The target is a lysozyme from Pasteurellaceae.

Target sequence: MKISEKGINHIIRDEGERLMAYQDIVGIWTIGVGHTGFVDGKPVARGMTITKEKSREILKVDLARFEKAVNANVKVPLTQNQFDALVSLAFNIGEGAFSRSTLVRKLNAGDYQGASQQFLVWKNAGGKVSQGLLNRRKREKALFDE

Starting antibody Fv, with its heavy (HC) and light (LC) chains each numbered sequentially: VH: QVQLQESGPGLVAPSQSLSITCTVSGFSPTPYLDNWVRQPPGKGLEWLGMIDEDGFTLYNSALKSRLSISKDNSKSQVFLKMNSLHTDDTARYYCARTYLLALAYWGQGTTVTVSS VL: DIVLTQSPASLSASVGETVTITCRASGNVRTKLAWYQQKQGKSPQLLVYYANKLADGVPSRFSGSGSGTQYSLKINSLQPDDFGSYYCQHFYSLRTFGGGTKLEIK

Every structure and binding outcome described here is computed rather than measured.

The first round tests HC Leu101→Gly in CDR-H3, and the resulting complex is likely far looser than that of the starting design, which remains the baseline. Leu101 rests against Val76 and Gly110, both in loops of the target. With glycine, the antibody cannot be placed on the target reliably, which suggests that this nonpolar contact helps to anchor the interface.

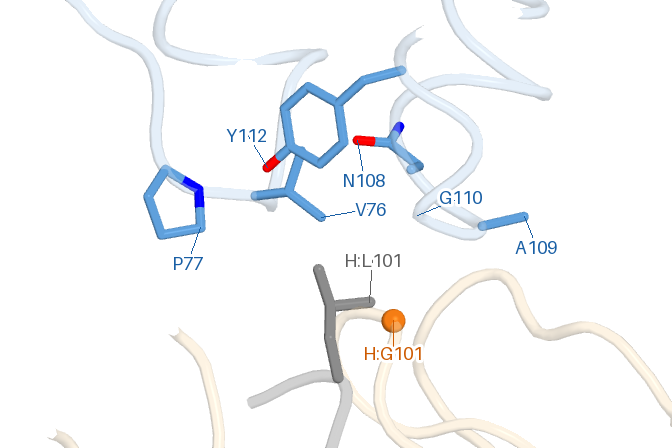
HC Leu101→Gly near target Val76 and Gly110, with the old side chain in gray, the new one in orange and target residues in blue. Only one of the repeated predictions is pictured each time, with dashes for its possible hydrogen bonds; the description keeps to bonds found in a majority of the models.

The predicted effect of HC Leu101→Ser on binding, judged against the baseline, is a large reduction. Again no dependable binding geometry emerges. Serine is less flexible than glycine but is short and polar, so the common failing is probably the loss of leucine's bulk against the target's Val76 and Gly110. Leucine stays.

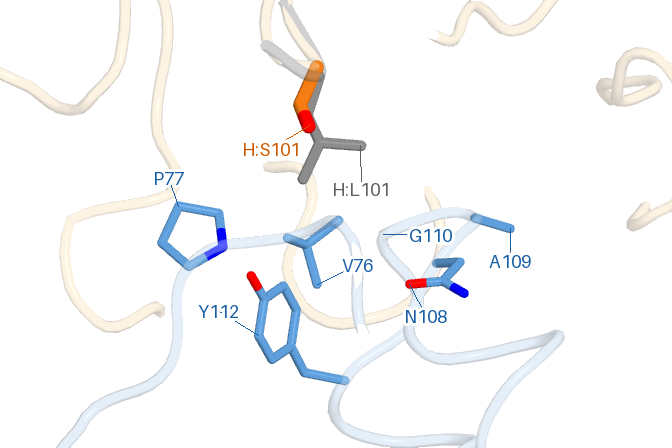
HC Leu101→Ser beside target Val76, Pro77 and Gly110.

Between LC Arg30→Lys, in CDR-L1, and the baseline, the predicted advantage goes to the variant. Arginine donates a hydrogen bond to the backbone of target Asp145, whereas lysine reaches the backbone of both Asp145 and Glu146. Its compact ammonium group may fit better among the oxygens at this acidic end of the target chain. Lys30 joins the baseline.

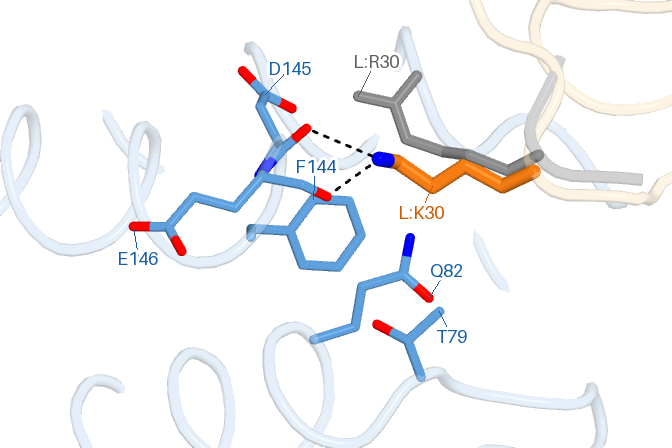
LC Arg30→Lys near target Asp145 and Glu146.

There is reason to expect that LC Lys30→Ile makes binding weaker. Isoleucine has no side-chain donor for the target's Asp145 and Glu146, and it only grazes Thr79 and Gln82. Elsewhere, HC Pro31 loses its contact with target Lys75. Position 30 appears to need a long, positively charged donor, and lysine is retained.

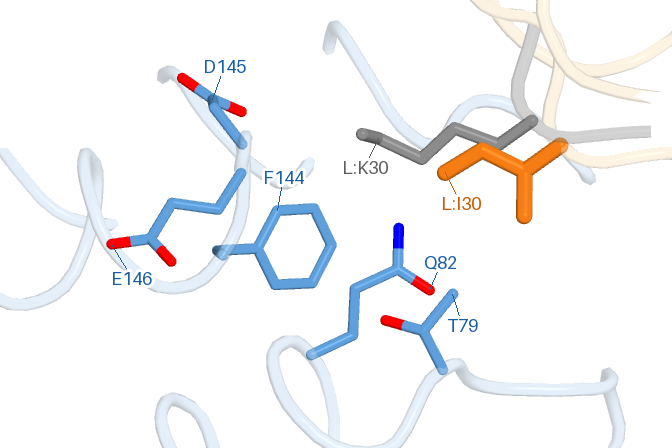
LC Lys30→Ile with target Thr79, Gln82, Asp145 and Glu146.

The computed effect of LC Phe91→Leu, in CDR-L3, is about neutral. Either side chain just brushes target Gly110 and Tyr112, but the surroundings shift. HC Phe56 gains contact with target Ala109, LC Ile2 meets Gln113, and LC Ser93 forms a hydrogen bond to Asp111. Meanwhile, HC Leu101 leaves target Gly110, LC Lys32 leaves Tyr112, and LC Tyr92 loses its backbone hydrogen bond with Gln113. These changes may offset one another, and the baseline keeps phenylalanine.

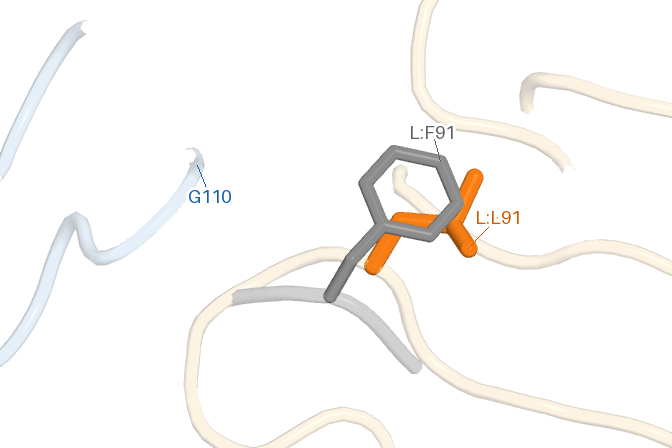
LC Phe91→Leu next to target Gly110.

With HC Met50→Leu in CDR-H2, the complex is likely tighter than with the baseline. Both residues lie against Ala109, in a target helix, so the contacts alone do not explain the gain. Leucine is branched and less flexible than methionine, and it may cover alanine's methyl group at a smaller cost in conformational freedom. Leu50 is carried forward.

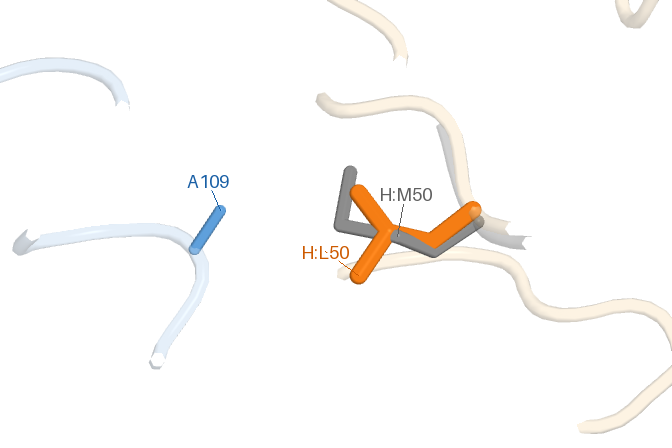
HC Met50→Leu beside target Ala109.

Judged against this baseline, HC Phe56→Ala in CDR-H2 is predicted to reduce binding sharply. The phenyl ring lies along Arg105 and Lys106 of the target, helical residues whose long side chains offer hydrocarbon surface as well as charge. Alanine is probably too small to cover them, and the variant has no trustworthy placement on the target. The mutation is discarded.

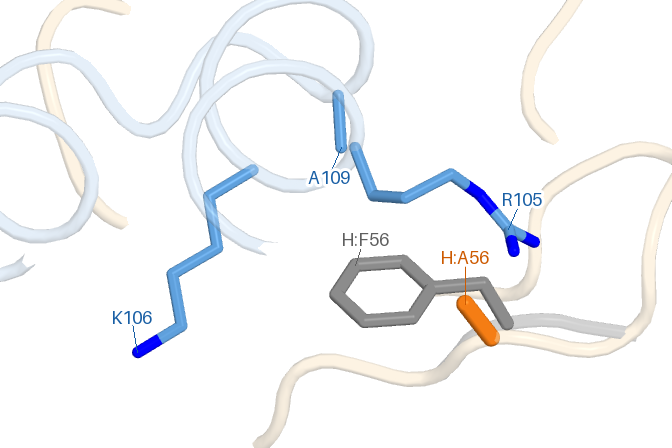
HC Phe56→Ala, with the variant overlaid on the earlier design's pose, near target Arg105, Lys106 and Ala109.

HC Asp54→Glu, in the same loop, comes out roughly tied with the baseline in predicted binding. Both acids make only glancing contact with target Arg105. Glutamate's extra methylene does not turn that proximity into a salt bridge, and aspartate remains.

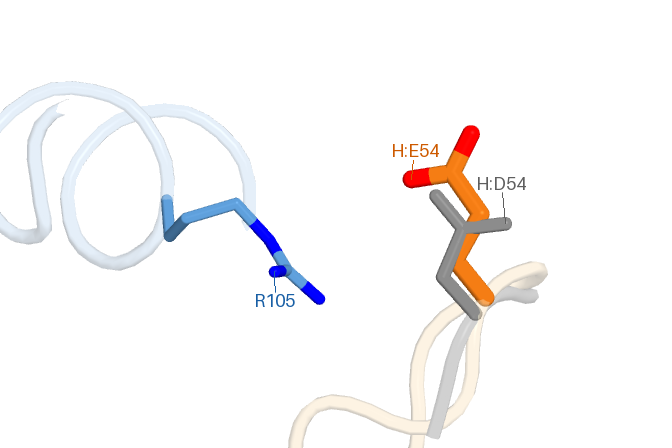
HC Asp54→Glu near target Arg105.

LC Phe91→Leu, now tried with HC Leu50 present, is expected to make binding neither appreciably stronger nor weaker. Residue 91 still only skims target Gly110 and Tyr112. LC Ser93 gains hydrogen bonds to target Asp111 and Gln113, while HC Leu101 loses contact with Gly110 and LC Leu94 loses its backbone hydrogen bond to Asp111. The aromatic ring seems dispensable here, but replacing it offers no advantage, so the baseline stands.

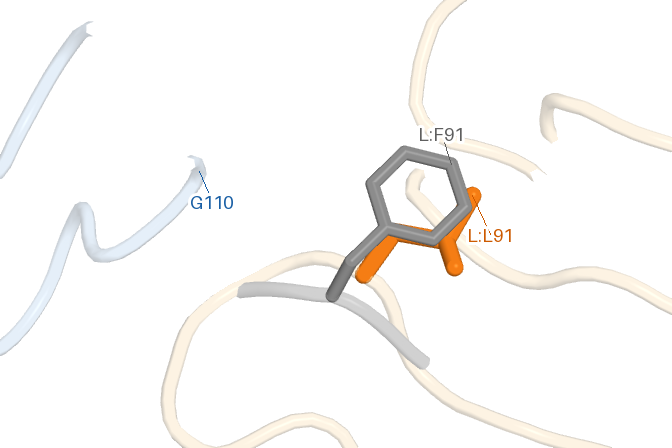
LC Phe91→Leu and target Gly110.

The predicted effect of HC Phe56→Tyr on binding is strongly negative. Tyrosine keeps the contacts with target Arg105 and Lys106, reaches Ala109 and adds a hydrogen bond to Lys106, while LC Leu94 loses its backbone hydrogen bond to Asp111. That bond also disappears in the preceding, neutral round, so the contacts do not readily explain so large a drop. Together with the alanine result, this suggests a site that needs the ring but accommodates an added hydroxyl poorly. Phenylalanine is kept.

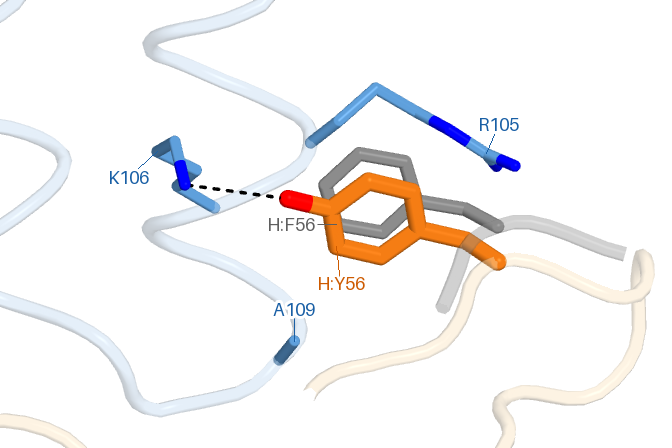
HC Phe56→Tyr with target Arg105, Lys106 and Ala109.

The complex formed with LC Thr31→Asn, in CDR-L1, is likely little different from that of the baseline. Neither small polar residue makes a persistent contact with the target, so the exchange has little to act on. Threonine stays.

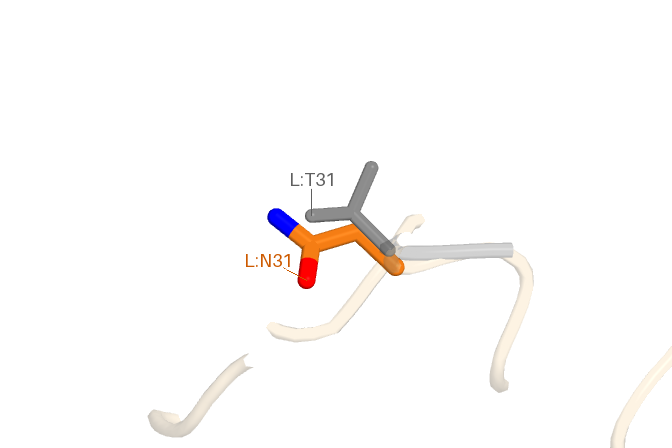
LC Thr31→Asn, with no target residue close enough to be drawn.

For HC Leu100→Lys in CDR-H3, the computed effect relative to the baseline is an improvement. Neither residue touches the target consistently, so direct contacts cannot account for it. Lysine might suit a solvent-facing position better, or influence the loop that presents HC Leu101, but both ideas are conjecture. Lys100 enters the baseline.

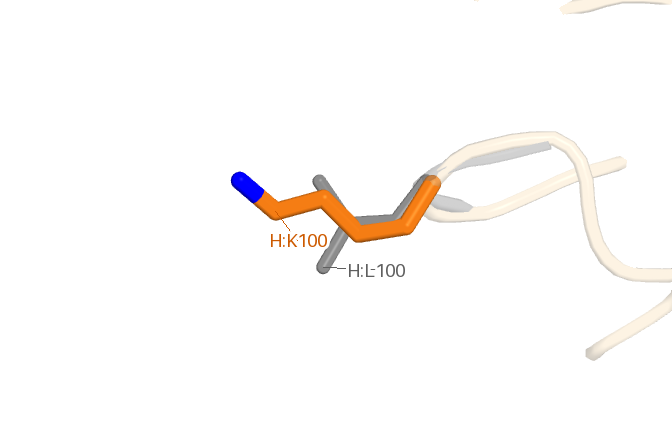
HC Leu100→Lys, with no target residue within drawing range.

When LC Leu94→Tyr in CDR-L3 is set against the baseline, the predicted advantage lies with the baseline. Leucine nestles against target Asp111 and hydrogen-bonds to it through its own backbone, whereas tyrosine retains only a faint contact. Target Ala109 also loses HC Leu50 as a partner and gains HC Phe56. The larger ring probably disturbs the fit where the two antibody chains meet the target, and leucine is retained.

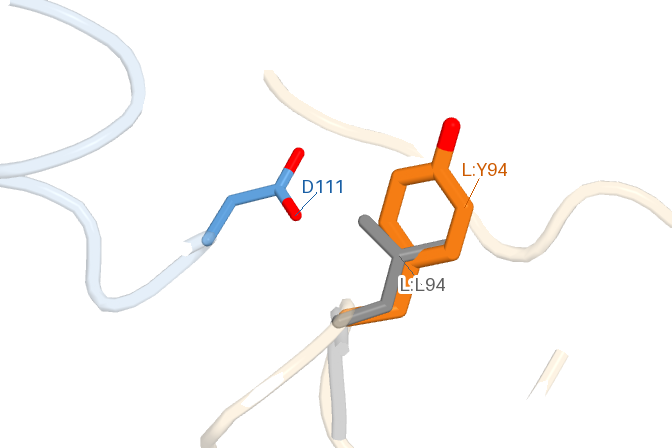
LC Leu94→Tyr beside target Asp111.

There is reason to expect that LC Asn52→Ser, in CDR-L2, leaves binding much as it is. Neither side chain engages the target in a sustained way, and both are small and polar. The baseline is unchanged.

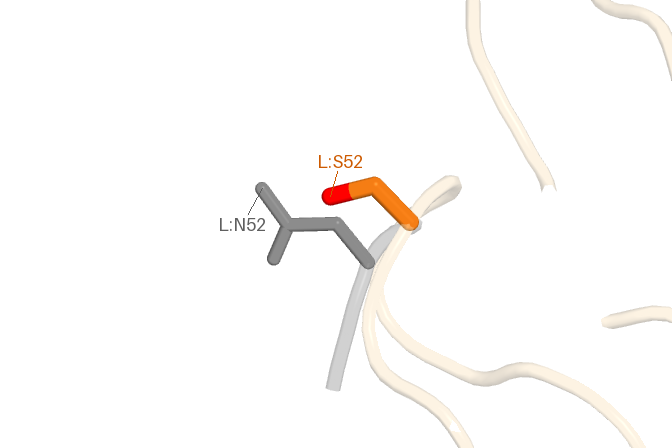
LC Asn52→Ser, with no target residue near enough to be shown.

The effect of HC Asp52→Trp, in CDR-H2, is predicted to be negative. Asp52 forms a salt bridge with target Arg105 in the starting design but has no stable target contact in the current baseline. Tryptophan reaches target Asn108, HC Asp54 forms a salt bridge with Arg105, and HC Phe56 gains Ala109. However, HC Leu50 loses Ala109, as it does with LC Tyr94. The bulky indole may shift the loop out of a better fit, and aspartate stays.

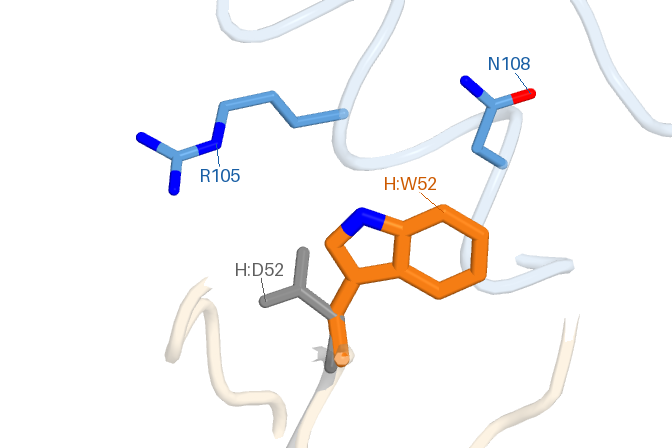
HC Asp52→Trp near target Arg105 and Asn108.

The best design overall combines LC Arg30→Lys with HC Met50→Leu/Leu100→Lys. It is predicted to bind far better than the starting design, and its interface is modelled with confidence.

Final sequence: VH: QVQLQESGPGLVAPSQSLSITCTVSGFSPTPYLDNWVRQPPGKGLEWLGLIDEDGFTLYNSALKSRLSISKDNSKSQVFLKMNSLHTDDTARYYCARTYKLALAYWGQGTTVTVSS VL: DIVLTQSPASLSASVGETVTITCRASGNVKTKLAWYQQKQGKSPQLLVYYANKLADGVPSRFSGSGSGTQYSLKINSLQPDDFGSYYCQHFYSLRTFGGGTKLEIK

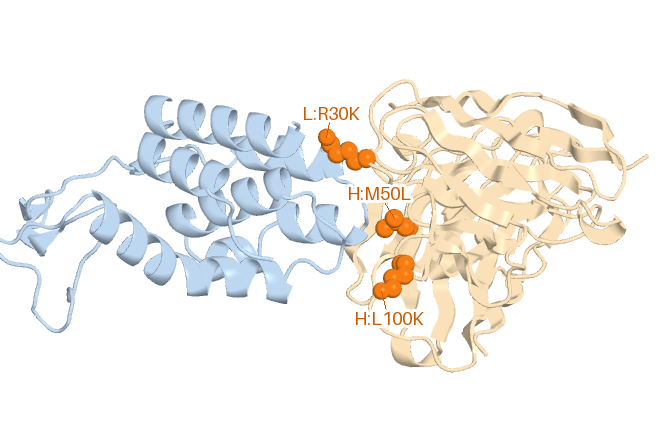
The whole final complex, with the target in pale blue, the binder in pale orange and the side chains that differ from the start as orange spheres.

Against this lysozyme, the predictions favor well-fitted nonpolar side chains on the heavy chain: leucine at HC 101 against target Val76 and Gly110, phenylalanine at HC 56 along Arg105 and Lys106, and leucine at HC 50 over Ala109. On the light chain, they favor lysine at LC 30 for the backbone of target Asp145 and Glu146, and leucine at LC 94 beside Asp111. Lysine is also preferred to leucine at HC 100, although it makes no lasting target contact. LC Tyr92 pairs backbone to backbone with target Tyr112 and Gln113, and LC Lys32 and Tyr50 flank Pro77, but these positions are untested.

The predictions weigh against small residues at HC 101 or HC 56, tyrosine at HC 56, isoleucine at LC 30, and large aromatic replacements at HC 52 or LC 94. The conservative changes tried at HC 54 and at LC 31, 52 and 91 make little difference. Preserving the existing fit appears to matter more here than adding contacts.